# Tuning a minibinder against Treponema SurE

The target was the 5'-nucleotidase SurE from Treponema, possibly a single domain of it. The site combined an exposed strand, a helix and neighbouring loops, and it was met by a 68-residue minibinder.

Target sequence: MRILLTNDDGYQAAGIRALHAALKAAPEGYGVTVVAPDRDRSAVSHGITTLEPVTVKEVEPGIWSCSGTPVDCVNRALRQVCVGTPPDVVVSGINEGENLGTDIVFSGTVAAARQAVMYGIAGIAASLLPVSDFGTGCRFQALARFVARHVRALAALSSEDVLVNINARSAQAYARACYARVARRIYEERGAVRQAGLAHVFEYQGGAAHTGAVQDSDWAVVMRGDIAITLVYAQPVSMPPVLPLPDFAF

Starting binder: MKIYATLEYEGKELKNVEFLRFAKLDVDDPDVDDDDPADFKIFAVFKDKDGNYYYLARDGTLKKLEQQ

Folding the sequences together gives this model.
């Protein structure tokens, strides 16, 4: 099995290094290639670079830096770095910080997995919620071992238009993994707007996130200490209309 | 940033419950393995608007945190 690793934190980030080490240590002898951003690309969603060149460089044997977004990394891997040896699965992560519920929309971590699925390759995203009792809040090794041990089974859950999104809180061990639904989260921004010459300046003064009560949501599963596995459509789906069209003028 | 949730406690919906932190708690939880040195007994801790404290048990049940 050939595995492409990427992320949005960059190729030197602790999470992808932990996952790379765990996969390389697996007795299955996986073929592992890393193509990941040259720096942190958080909150880029499904961004694609089209107006400037995208550069890839092999920085270590089998580890490539990319000047673009996580989606650019996947595209450069599939069309350049891994030509002739295409991956069977793309694994994006492990991200420092959760990507669950509504946040999936904004995640470059999830976008890389989505990109893989859109090109007919299994896509897995993995993210870790910090716990303050672990220094910087992240201990990646237990989740990295879980993903590496089960990557074949996890890839099999990604079929047709479905990506596999994995979230866990930082821990030394996990008791179980559970299917989970996407939680709804609503963000309240708080701040002030002022004018400085011709500029209108927003100054952030705090905020809040509100998570709805959804039993077996990815948020609830993670908060109790289990691994949340969420099957997410790779692209938006249409809802059947329930109202007649209005009479539009033309 | 503050994090709020709607949680169920004893069949009753609690709105605007604030997540405070993860903490090591000395509570009896049947899904805690006391013999596993990697089980740090860490739980999510919440506070309601009335100043009551709760933790989320490993089975997903919200339990009141007693001050005894």
């Amino acid at each position: 099995m050939r595995i492409l690793l990427t992320n949005d934190d960059g190729y030197q980030a602790a999470g992808i290094r932990a996952l790379h080490a765990a996969l390389k240590a697996a007795p299955e002898g996986y073929g592992v290639t890393v193509v990941a951003p040259d720096r942190d690309r958080s909150a880029v969603s499904h961004g694609i670079t089209t107006l400037e060149p995208v550069t890839v460089k092999e920085v270590e044997p089998g580890i490539w830096s990319c000047s673009g977004t996580p989606v650019d990394c996947v595209n450069r891997a599939l069309r350049q770095v891994c030509v002739g040896t295409p991956p069977d699965v793309v694994v994006s992560g492990i991200n420092e910080g959760e990507n669950l519920g509504t946040d999936i929309v904004f995640s470059g971590t999830v976008a890389a997995a989505r990109q893989a699925v859109m090109y007919g390759i299994a896509g897995i995203a993995a993210s870790l919620l910090p716990v303050s009792d672990f220094g910087t809040g992240c201990r990646f090794q237990a989740l990295a071992r879980f993903v590496a041990r089960h990557v074949r089974a996890l890839a099999a859950l990604s079929s047709e238009d479905v990506l596999v999104n994995i979230n866990a809180r930082s821990a030394q061990a996990y008791a179980r993994a559970c299917y989970a639904r996407v939680a709804r989260r609503i963000y309240e921004e708080r701040g002030a707007v002022r004018q400085a010459g011709l500029a209108h300046v927003f100054e952030y003064q705090g905020g809040a996130a509100h998570t709805g009560a959804v039993q077996d949501s990815d948020w609830a599963v993670v908060m109790r200490g289990d691994i949340a596995i969420t099957l997410v459509y790779a692209q938006p789906v249409s809802m059947p209309p329930v109202l007649p069209l209005p009479d539009f003028a033309f | 940033m503050k994090i709020y949730a709607t949680l169920e406690y004893e069949g009753k919906e609690l709105k605007n419950v604030e997540f405070l932190r993860f903490a090591k708690l000395d509570v009896d939880d049947p899904d805690v393995d006391d013999d596993d040195p990697a089980d740090f007994k860490i739980f999510a801790v919440f506070k309601d608007k009335d100043g009551n404290y709760y933790y989320l048990a490993r089975d997903g049940t919200l339990k009141k945190l007693e001050q005894q």

At the start, the binder's first strand paired with target residues G207 to T211, while other binder strands lay against the target helix carrying W219 and M223. All structures and binding effects here came from computation, not experiment. Every mutation was made in the binder, and each variant was compared with the current lead, the best design up to that point.

## F40->M and L56->E

Binder F40, in a loop, rested on target F134 and Q172, and L56, in the fifth strand, lay against target M223 and R224. Replacing them with methionine and glutamate was predicted to be very harmful. No reliable binding pose remained. Lost nonpolar contact was a plausible cause, but this variant could not separate the two mutations.

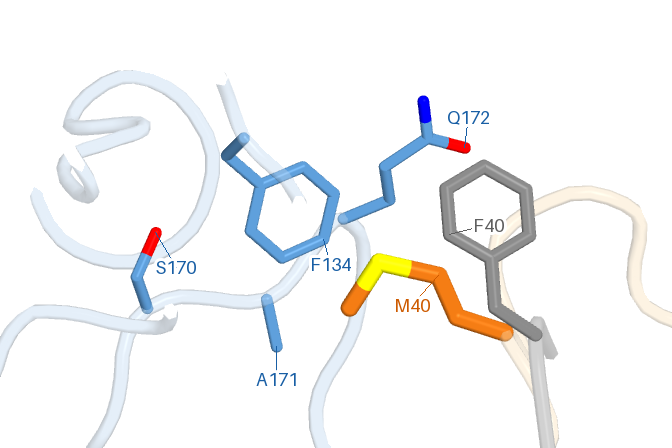
F40->M laid onto the earlier pose, with the old side chain gray, the new one orange, and target F134, S170, A171 and Q172 blue. In every panel, a dashed line is a polar contact in that particular model; only those that persist from model to model count as bonds in the text.

## Y4->W and A44->Y

Both mutations added bulk. Y4, in the first strand, leaned on target A208 and H210 and made backbone hydrogen bonds to A209 and T211, while A44, in the fourth, grazed target R169 and M223. The pair was predicted to be severely harmful, and the binder could not be placed with confidence. Either larger ring may have crowded the interface.

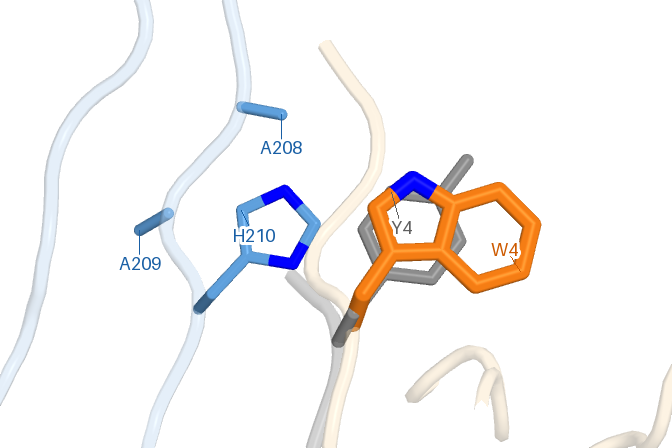
Y4->W on the earlier pose, beside target A208, A209 and H210.

## I3->T

I3, in the first strand, only brushed target R185 and A209. Threonine here was predicted to be helpful, and the variant became the current lead. T3 kept the same light contacts. Elsewhere, binder T6 gained contact with target G212 and binder A38 with target Q172, while binder F40 left target F134. Threonine favors strands, as isoleucine does, and its polarity may have suited a position so lightly engaged.

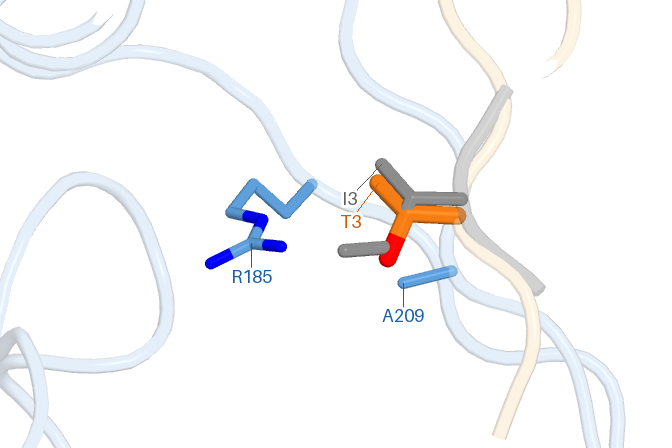
I3->T with target R185 and A209.

## M1->G and F19->Y

The binder's terminal M1 lay on target Y187, G207 and A208, and F19, in the third strand, touched target M223. Together, glycine and tyrosine were predicted to be strongly harmful, leaving no dependable pose. Removing the methionine side chain, adding a hydroxyl near a nonpolar surface, or both could have been responsible.

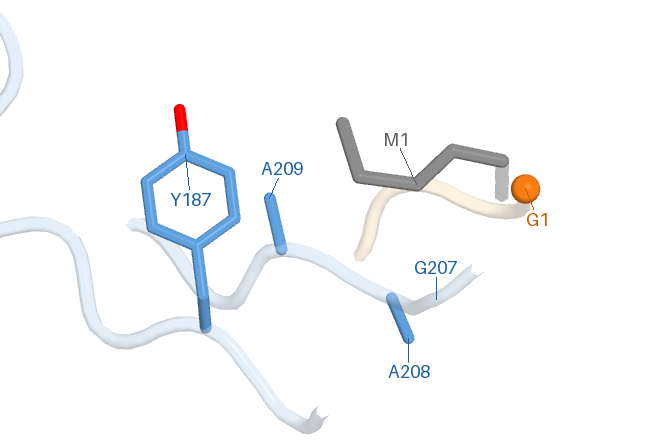
M1->G with target Y187, G207, A208 and A209.

## L56->E

This time the leucine against target M223 and R224 was changed alone. Glutamate was predicted to be very harmful, with no credible complex, so it did not need F40->M to do damage. Although an arginine was nearby, the position probably required nonpolar contact with the methionine and the arginine's hydrocarbon stem.

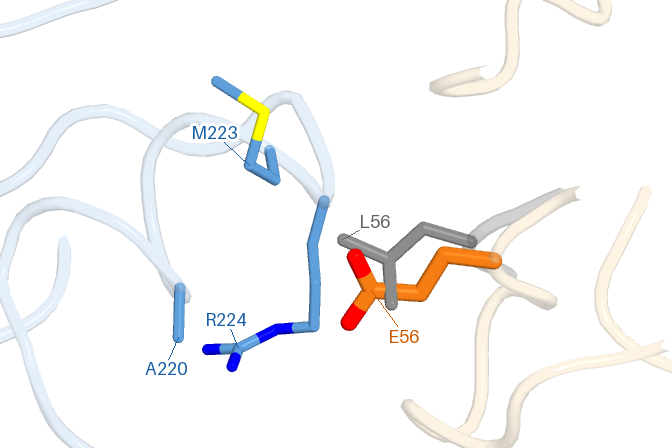
L56->E with target A220, M223 and R224.

## A23->R

A23, in the third strand, made glancing contact with target F134. Arginine in its place was predicted to be harmful. It only grazed target D133 and formed no salt bridge, so the long, charged chain apparently earned little in return for its bulk.

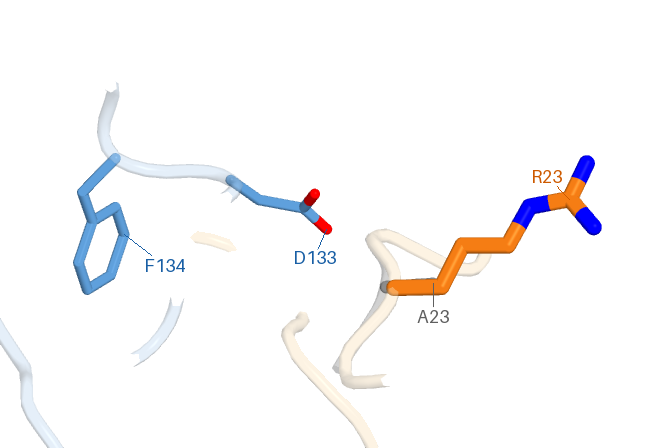
A23->R with target D133 and F134.

## T3->I and E8->N

In the first strand, T3 brushed target R185 and A209, and E8 brushed target A213 and Q215. Restoring isoleucine while introducing asparagine was predicted to be harmful. I3 kept the light contacts, N8 had no consistent partner, and binder T6 lost target G212. This agreed with the earlier preference for threonine, though N8 may have contributed.

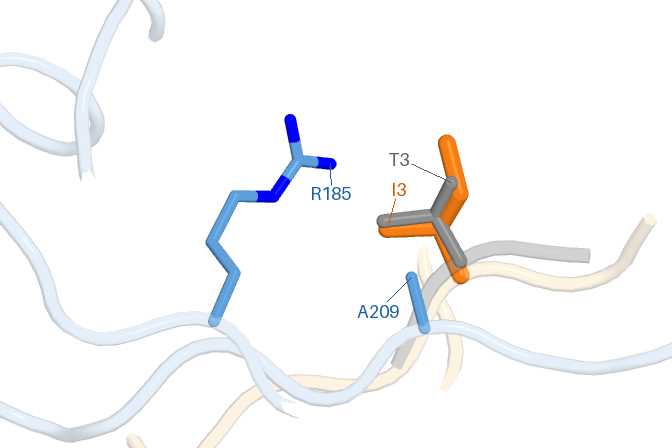
T3->I with target R185 and A209.

## K2->T

K2, in the first strand, formed backbone hydrogen bonds with target G207 and A209. Threonine was predicted to be harmless but no real gain, so the current lead kept lysine. Both bonds persisted, presumably because they depended on the main chain rather than the side chain.

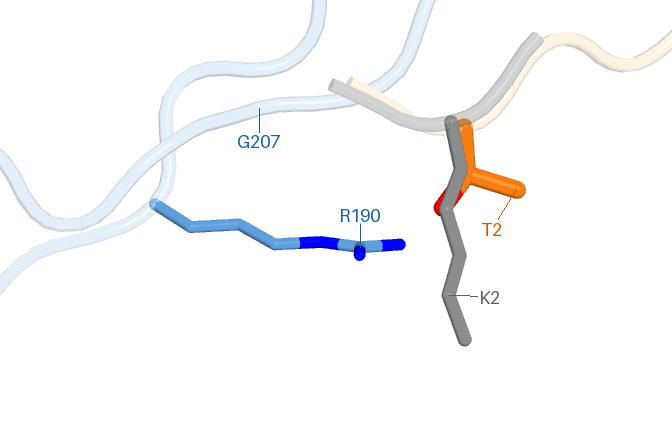
K2->T with target R190 and G207.

## Y4->A

Binder Y4 combined contact on target A208 and H210 with backbone bonds to A209 and T211. Trimming it to alanine was predicted to be highly harmful, and no trustworthy pose emerged. Alanine can make the same backbone bonds, which suggested that the ring itself supported the pairing or the binder's fold.

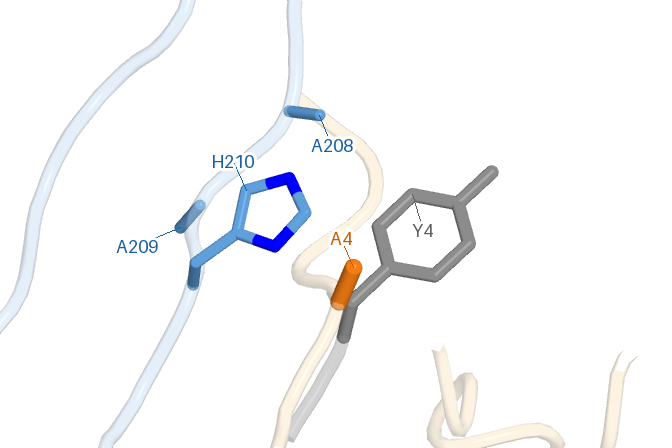
Y4->A on the earlier pose, beside target A208, A209 and H210.

## E8->L and F22->W

E8 lightly touched target A213 and Q215, whereas F22, in the third strand, sat among target L129, V131, R169 and M223. Leucine and tryptophan together were predicted to be helpful, and both entered the current lead.

W22 kept those neighbours and added target D133, including a hydrogen bond involving the backbone, while L8 grazed target Q215. Binder D39 gained a salt bridge to target R139 and contacts with R169 and A171, although binder T6 lost target G212 and binder F40 lost target Q172. The larger ring may have filled its site better, but neither mutation was tested alone.

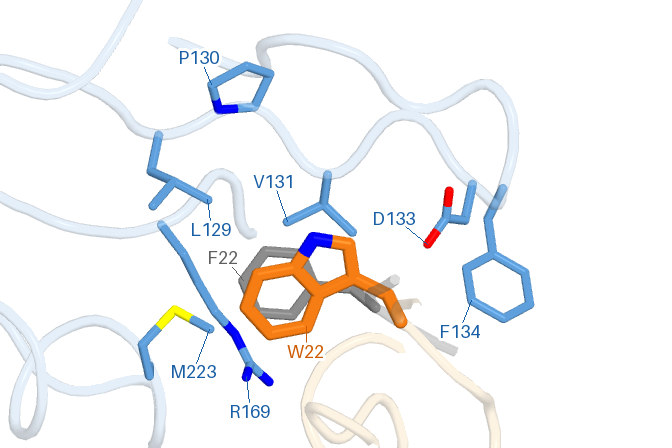
F22->W among target L129, P130, V131, D133, F134, R169 and M223.

## L56->F

L56, next to target M223 and R224, was now exchanged for another nonpolar residue. Phenylalanine was predicted to be very harmful, and the binder had no convincing placement. Taken with the glutamate result, this implied that shape mattered here as well as hydrophobicity.

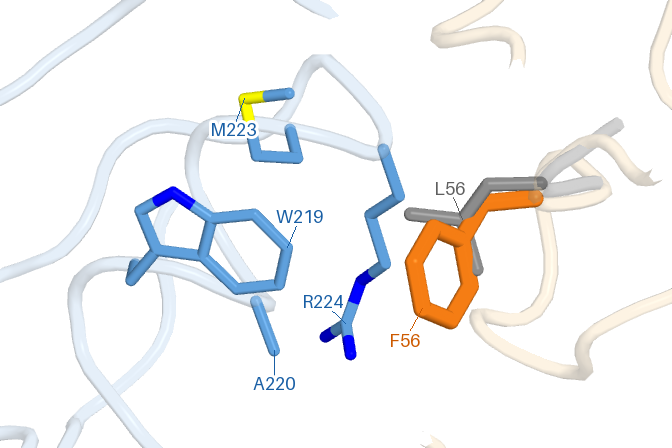
L56->F on the earlier pose, beside target W219, A220, M223 and R224.

## F43->Y

F43, in the fourth strand, scarcely reached target R169. Adding a hydroxyl was predicted to be helpful, making this variant the current lead. Y43 had no lasting target contact, binder M1 lost target A209, and binder R58 lost a salt bridge to target D226. The contacts did not explain the gain.

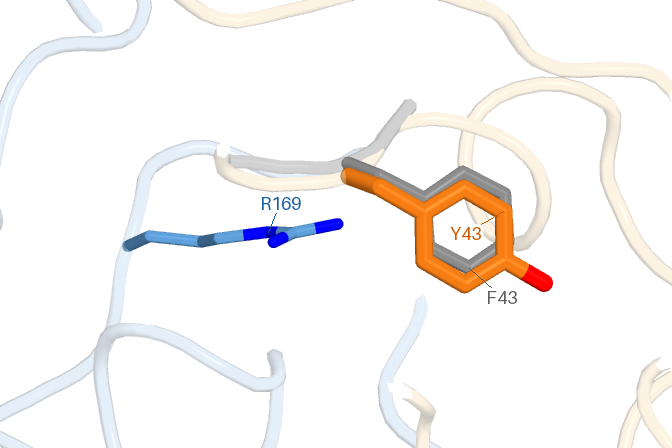
F43->Y with target R169.

## A57->Y

A57, in the fifth strand, made only marginal contact with target R224. The prediction for tyrosine was strongly harmful, with no reliable pose. A large ring replacing a methyl group may have disturbed the binder's own packing.

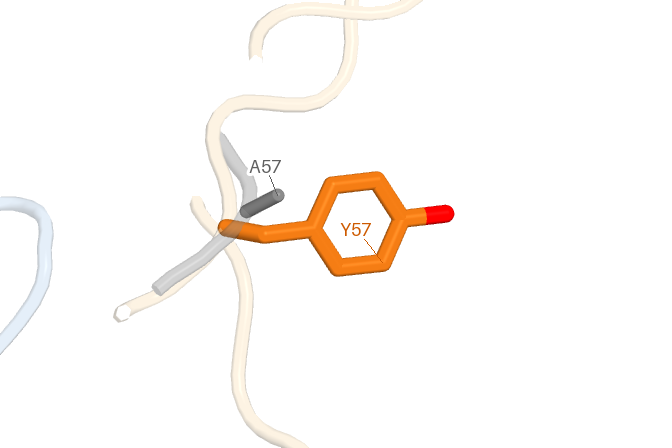
A57->Y, with no target residue close enough to be drawn.

## D39->H

In the current lead, loop residue D39 lay against target A171 and Q172 and hydrogen-bonded to the Q172 backbone. Histidine was predicted to be harmful. It merely brushed target A175, and binder F40 lost target A173, Y174 and A175. Binder M1 regained target A209 and binder R58 its salt bridge to target D226, but these did not compensate. Aspartate probably helped hold the loop in place.

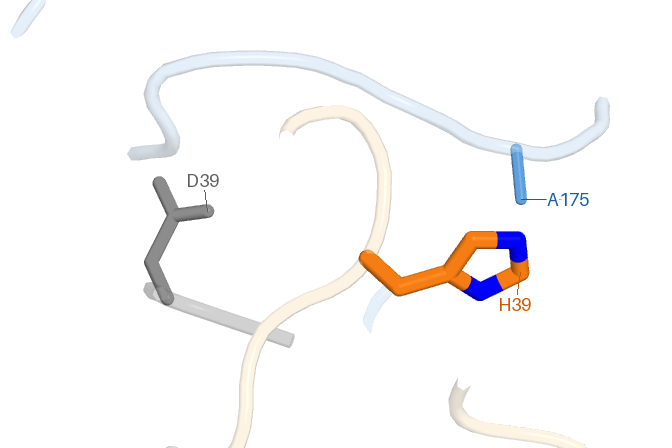
D39->H with target A175, the old binder laid onto the new pose.

## W22->S and F46->Y

W22 contacted target L129, V131, D133, F134, R169 and M223, and F46, in the fourth strand, rested on target W219. Serine and tyrosine together were predicted to be severely harmful. No confident arrangement survived. Losing the broad tryptophan surface was a likely cause, though the new hydroxyl could also have mattered.

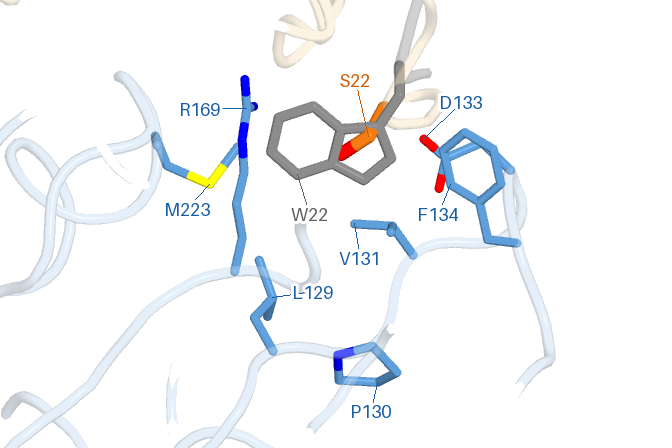
W22->S among target L129, P130, V131, D133, F134, R169 and M223.

## The final design

The best design carried I3->T, E8->L, F22->W and F43->Y. It was predicted to be far better than the start, with a confidently modelled interface.

Final binder: MKTYATLLYEGKELKNVEFLRWAKLDVDDPDVDDDDPADFKIYAVFKDKDGNYYYLARDGTLKKLEQQ

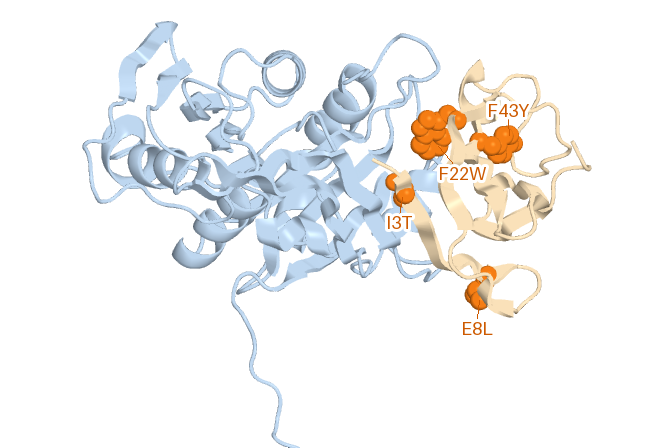
The final complex, with the target pale blue, the binder pale orange and side chains that differ from the start as orange spheres.

## What this target wanted

The predictions favored a binder strand paired with target G207 to A213 through the backbones of binder positions 2, 4 and 6. Position 2 accepted lysine or threonine, position 3 did better with threonine than isoleucine, and position 4 was best left as tyrosine.

They also favored nonpolar cover for the target helix, with binder A5, L7 and F46 on target W219, and binder F19, W22 and L56 on target M223. Position 22 suited a large aromatic residue, and position 56 preferred leucine to either a charge or a ring. Binder D39 and F40 held the target loop from A171 to A175, with aspartate preferred to histidine, and binder D31 paired with target R176. Tyrosine was favored at binder position 43 for reasons the contacts left open.

The predictions argued against stripping side chains from the main contacts, and against placing bulky residues at binder alanines 23, 57 and possibly 44, where slight contact with the target did not appear to mean spare room.